# Fitting a nanobody to an Actinomycetes Fe-S oxidoreductase

Target, an Fe-S oxidoreductase from Actinomycetes: MSDERPLFSALRAAARSSWQSTVVTALALLYARMLGAKPRFEGRTRLFIASGMRGGFARAGTTVGGVFLTGKDPSARLIRHESVHADQWARYGFTFPVRYWIEELRNPRGKNRFEIEAGLEDGGYVG

Starting nanobody: EVQLVESGGGVVQPGRSLRLSCAASGFTFSSYAMHWVRQAPGKGLEWIGNIDLLGETKYNPSLKSLVTISRDDSTNTLYLQMNSLRAEDTAIYYCARSEYDLEDFTPKYRFYWGKGTLVTVSS

Computed backbone of the complex, before any changes:
């Protein structure tokens, strides 16, 4: 390891240097820790993995900003899928959830263009 | 509890090849990047390379032509293949898991090291 990687550097990496996604990422980490998560930063995918959540929103797992909120430590394929959602958060910023849900209403599940981009097989969308 | 146990070390003749194994347990192996590090007698730690969770490898440039790292997620095993061994490759070889951990208030790098396996290259 070269220098210490300060929290801000990891936050910027996870947020793909988007200031809006950086704010969302920081808030999601705080939320996850309040609900008992044990976050770690995965450097290849540039994604925080906040596993061990006892409850709340993250039933199957959801990426908020650059943080994947989940119960169990996820597979590599799922991490890869969710890292694309972190890219989408950075691209669209605060508007991403609205864009996602409008798309979900019009083209649900495996037809959702954000899920197609993230990789349907890696995300568990079959068929 | 995270456990990493290296094996496959021993005495080998120069010019030969050797494959080291690292058996991992206590965590979801497939979700972590893994590293190989060695320490020659009287020297500091030398990073050999890593393999990420997606199977991509990076190597110390000085060793790149001599080593290959692979992983088998179905058996939770990390491998180091070393070719054309030389006397200067004599070292204790360690596998390691390293990640940036935010579990505590102070973010920090957490390191999990194996016990090491000794490789001696000798005529």

The site combines charged residues with hydrophobic patches. The binder's CDR1 loop meets target R40, D73 and P74, CDR2 lies against target E42, R44, A76, I79 and R80, and CDR3 reaches the region around target R5, L7, P39 and F41. Residues are numbered sequentially along each chain, not by an antibody scheme.

All structures and outcomes here come from a structural model, so they are plausible predictions that no experiment has checked. Each variant is made from, and compared with, the best design so far, called the incumbent.

## E56Y

Q: What happens when E56Y puts a tyrosine in the binder's CDR2?

A: The edit is predicted to weaken binding greatly. Binder E56 forms a salt bridge with target R44, whereas the variant has no reliable pose. Tyrosine is neutral, so the lost charge pairing is a likely cause.

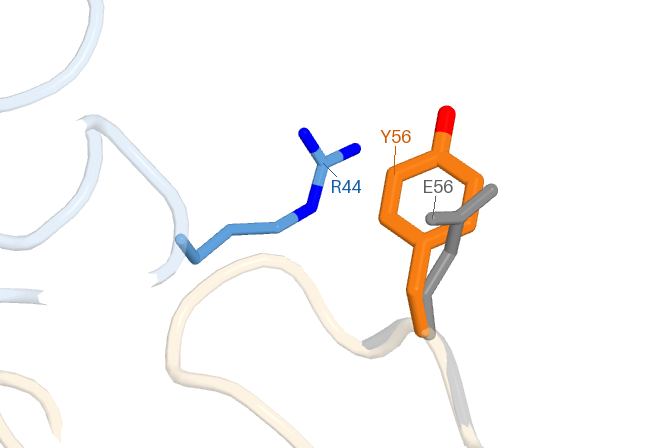
E56Y laid onto the incumbent's pose beside target R44, with the old side chain gray, the new one orange and the target blue. These views use one predicted model apiece and draw its polar contacts as dashes; a bond that most other predictions lack is treated as absent in the text.

## S31Y

Q: How does S31Y, in CDR1, compare with the incumbent?

A: It scores far below. Binder S31 hydrogen-bonds through its backbone to target R40 and also bonds to the backbone of target P74. With tyrosine, the binder's placement becomes uncertain, perhaps because a ring cannot fit where serine approaches so closely.

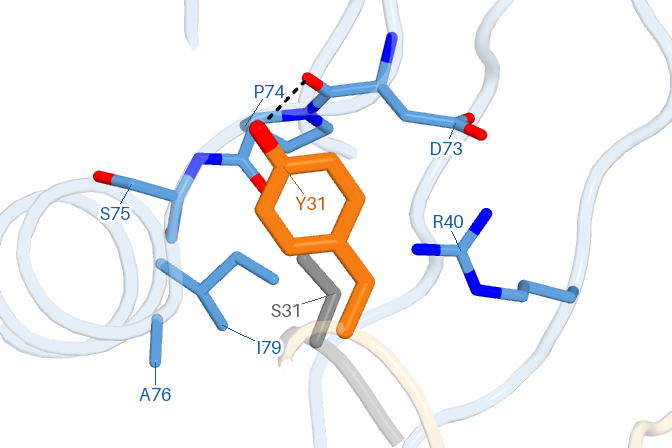
S31Y with target R40, D73, P74, S75, A76 and I79.

## S31R, L53Y and P107L

Q: What comes of editing all three CDRs with S31R, L53Y and P107L?

A: The modelled interface deteriorates severely. In the incumbent, S31 bonds to target R40 and P74, L53 rests against target E42, R44, A76 and I79, and P107 touches target L7. The variant yields no dependable pose, and no single edit can be blamed.

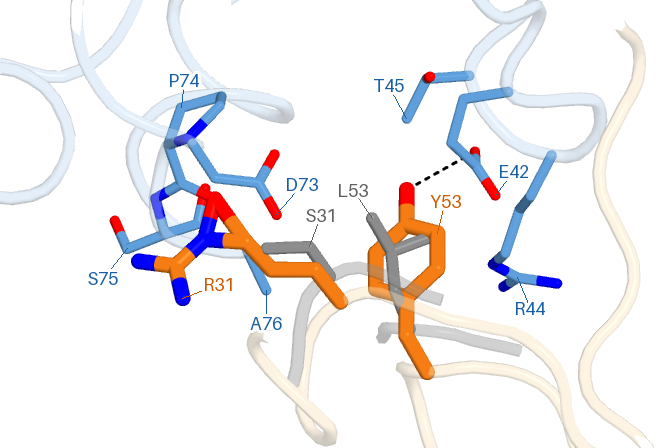
S31R and L53Y near target E42, R44, D73, P74 and A76.

## L53H

Q: How does the single CDR2 edit L53H fare?

A: Predicted binding is much weaker. Binder L53 sits between hydrophobic target A76 and I79 and the long side chains of target E42 and R44. Histidine's flat, polar ring may suit that space poorly, and the model cannot place the variant with confidence.

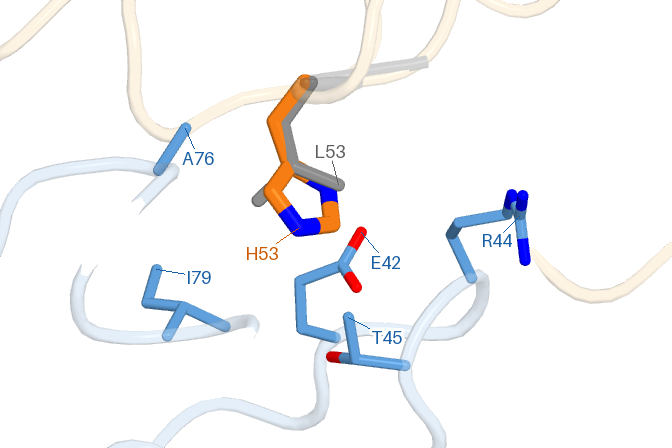
L53H laid onto the incumbent's pose, among target E42, R44, T45, A76 and I79.

## L53F

Q: What does a nonpolar ring do at the same position, in L53F?

A: This variant scores far below the incumbent. Leucine's packing around target A76 and I79 gives way to an undetermined pose. Phenylalanine is hydrophobic too, which suggests that size or shape matters here.

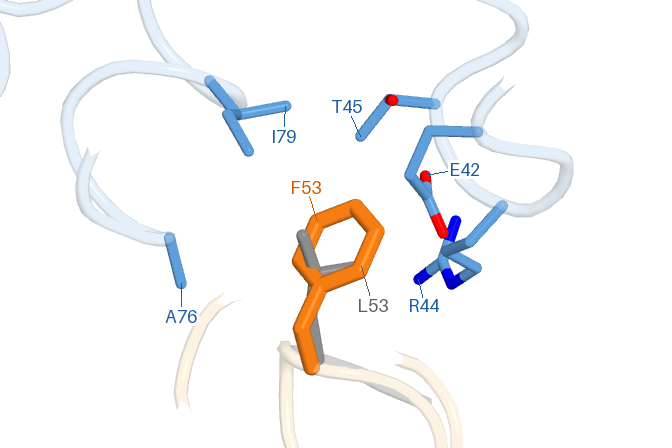
L53F laid onto the incumbent's pose, with target E42, R44, T45, A76 and I79.

## L53D

Q: How does the binder respond to the negative charge of L53D?

A: The edit is predicted to weaken binding sharply, and no trustworthy pose emerges. Aspartate could in principle pair with target R44, but it would also lie near the like charge of target E42 and offer target A76 and I79 less nonpolar surface than leucine does.

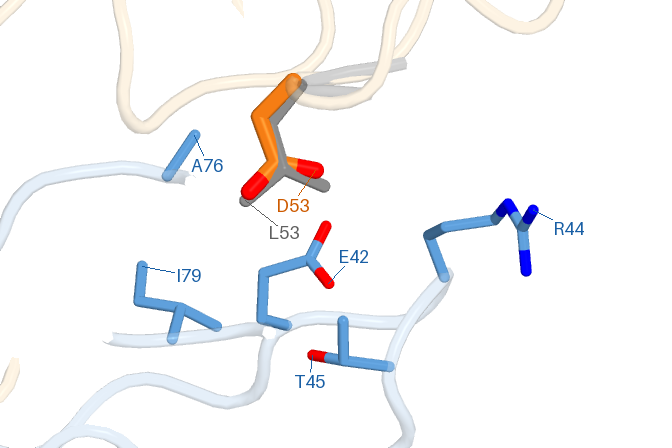
L53D laid onto the incumbent's pose, beside target E42, R44, T45, A76 and I79.

## Y32E, L53N and D104E

Q: Where does the combination of Y32E, L53N and D104E rank?

A: It scores far below the starting design, which remains the incumbent. Binder Y32 packs against and hydrogen-bonds to target R40 and D73, binder L53 supplies nonpolar packing, and D104 in CDR3 only grazes target R33. Removing two well-packed side chains could explain the variant's lack of a settled pose, but the effects cannot be separated.

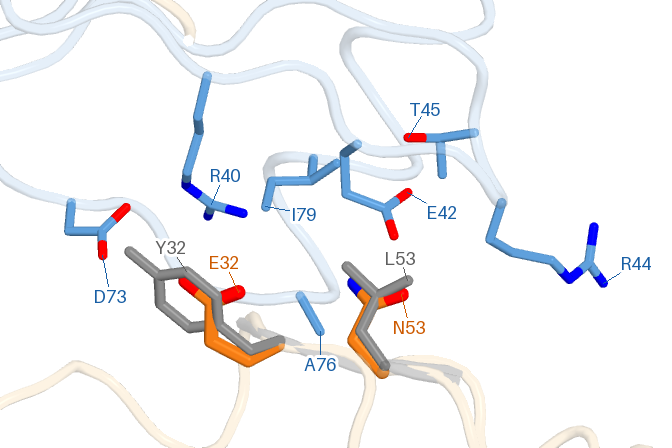
L53N and Y32E laid onto the incumbent's pose, near target R40, E42, R44, D73, A76 and I79.

## S98V, Y109P and F111Y

Q: What follows from S98V, Y109P and F111Y, all in CDR3?

A: The modelled interface improves, and this variant becomes the incumbent. Binder S98 and F111 have no stable contacts, whereas V98 brushes target D3, E4 and R40, and Y111, with its added hydroxyl, hydrogen-bonds to and packs against target E4. Binder Y109 touches target M1 and bonds to R5, while its replacement, proline, rests against target E4 and R5.

The pose shifts, giving binder T28 hydrogen bonds to target D73, while binder D52 and L53 stop packing against target R44. The gain belongs to the three edits as a set.

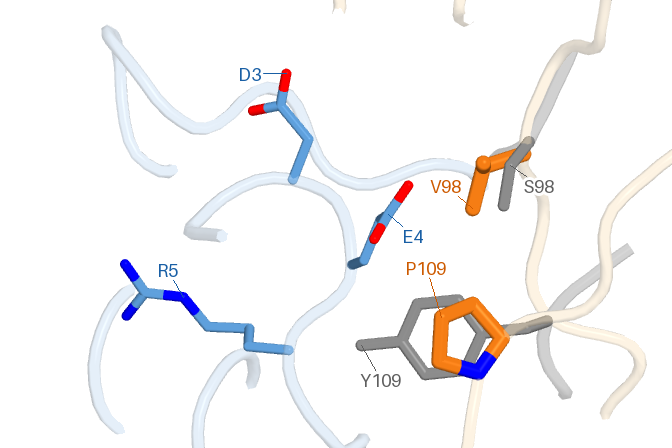
Y109P and S98V near target D3, E4 and R5, with the earlier binder laid onto the variant's pose.

## L53I

Q: What is the effect of L53I, which exchanges leucine for its isomer?

A: It is predicted to weaken binding greatly. Binder I53 keeps leucine's contacts with target E42 and A76 and adds I79, so local packing does not explain the drop. Elsewhere, binder T28 loses its hydrogen bonds to target D73, and binder S31 its packing there. Branching nearer the backbone may change how the binder sits.

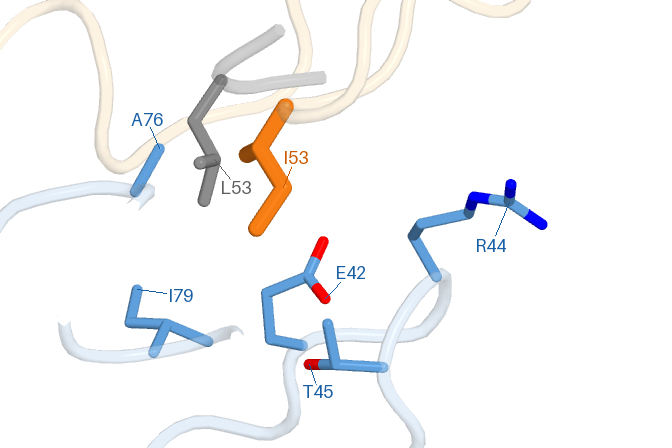
L53I among target E42, R44, T45, A76 and I79.

## T28R, S31R and Y100K

Q: How do three added positive charges, T28R, S31R and Y100K, affect the design?

A: The modelled interface deteriorates drastically, leaving no credible pose. In the incumbent, T28 and S31 engage target D73, while Y100 lies against target L7, P39, F41 and F48. Lysine seems a poor match for that hydrophobic patch, and the site's arginines may repel the new charges, though neither explanation is tested alone.

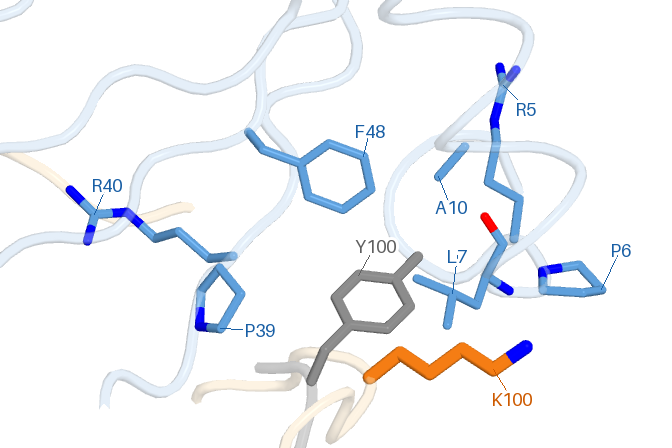
Y100K laid onto the incumbent's pose, with target R5, L7, A10, P39, R40 and F48.

## T106I, P109L and Y111F

Q: How does CDR3 fare with T106I, P109L and Y111F?

A: The variant scores below the incumbent. Binder T106 skims target L7, P109 meets target E4 and R5, and Y111 bonds to target E4, but none of their replacements holds a steady contact. The pose shifts, and binder T28 loses its hydrogen bonds to target D73. These losses together probably outweigh the packing regained on target R44.

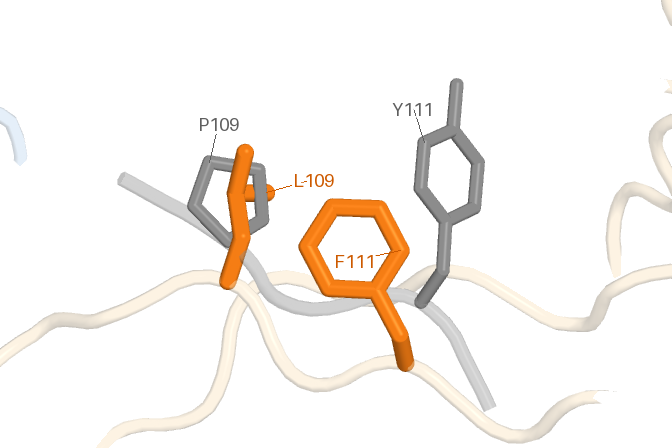
P109L and Y111F, with the earlier binder laid onto the variant's pose and no target residue near enough to draw.

## F105M

Q: What happens when F105M replaces a CDR3 ring with a flexible chain?

A: Binding is predicted to weaken substantially. Binder F105 has no lasting target contact in the incumbent, and M105 only just reaches target R33, so direct contacts do not account for the result. Binder Y100 loses its packing against target F41, hinting that the ring helps shape the loop.

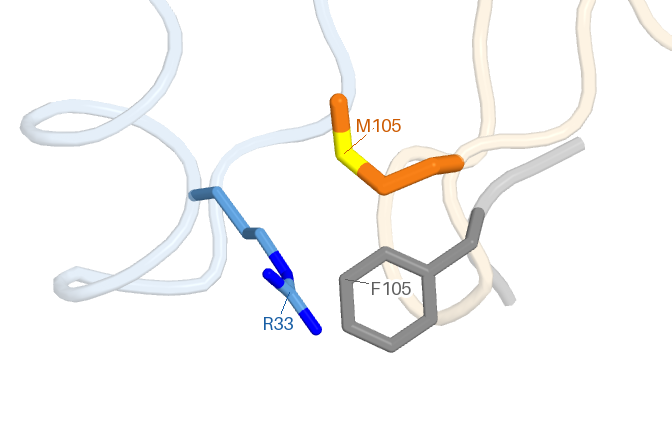
F105M beside target R33.

## L102Y

Q: What does the larger side chain of L102Y do in CDR3?

A: It is predicted to strengthen binding, and the edit is carried forward. Binder L102 contacts target L7, L29, R33 and P39. In a shifted pose, Y102 packs against target L7, A10, F41 and F48, hydrogen-bonds to the backbone of target R5, and pairs backbone to backbone with target P39. An aromatic ring plausibly covers this hydrophobic patch more fully.

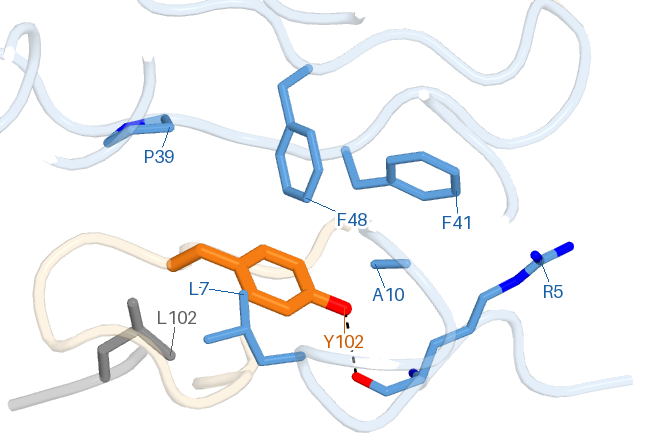
L102Y with target R5, L7, A10, P39, F41 and F48, the earlier binder laid onto the variant's pose.

## T28Y

Q: How does T28Y, in CDR1, compare with the incumbent?

A: It scores below. Binder T28 touches target D73 and bonds to its backbone, whereas Y28 lies against target P74 and S75. Binder S31 also loses a hydrogen bond to target R40, and binder D104 a salt bridge to target R33. The new packing apparently does not repay these polar losses.

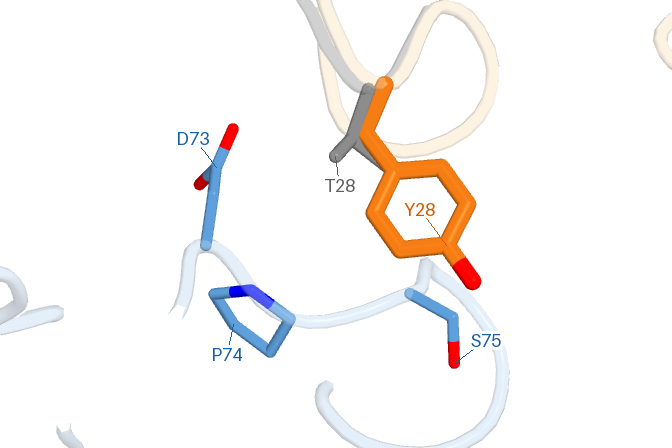
T28Y with target D73, P74 and S75.

## P107L

Q: What does P107L do as a single edit in CDR3?

A: The modelled interface improves, and the edit is kept. Binder P107 lies along target E4, R5 and P6, while L107 reaches target R5, L7 and F41, a more hydrophobic setting that likely suits leucine. Binder Y102 gives up target A10, F41 and its bond to R5 but gains L29 and R33, and binder Y100 bonds to the backbone of target D3. The earlier variant containing P107L had other edits and a different parent, so it was a poor guide to this one.

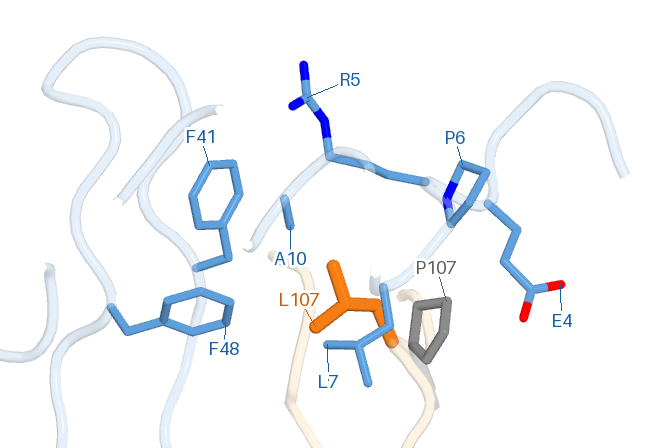
P107L among target E4, R5, P6, L7, A10, F41 and F48.

## What this target wants from a binder

The best design carries S98V, L102Y, P107L, Y109P and F111Y. It scores far above the start, and its interface is predicted with confidence.

Final sequence: EVQLVESGGGVVQPGRSLRLSCAASGFTFSSYAMHWVRQAPGKGLEWIGNIDLLGETKYNPSLKSLVTISRDDSTNTLYLQMNSLRAEDTAIYYCARVEYDYEDFTLKPRYYWGKGTLVTVSS

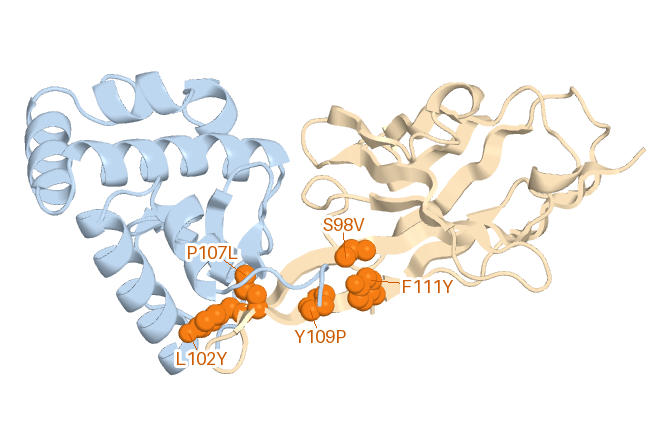
The final complex, with the target pale blue, the binder pale orange and side chains that differ from the start as orange spheres.

In CDR1, the predictions favor small polar side chains at 28 and 31, alongside Y32, for hydrogen bonding around target R40, D73 and P74. In CDR2, they favor keeping acidic D52 and E56 against target R44, and leucine at 53, where aromatic, polar and acidic replacements, and even isoleucine, score far lower.

In CDR3, they favor Y102 and L107 on the hydrophobic patch around target L7, P39 and F41, with binder Y100 against target D3 and E4. Binder V98, P109 and Y111 are supported only as a group and are not among the final interface's main contacts. Binder F105 appears worth keeping despite little direct contact.

The modelled outcomes argue against bulky side chains at binder 28 and 31, against removing the charge at 56, and, less certainly, against adding several positive charges opposite this arginine-rich site.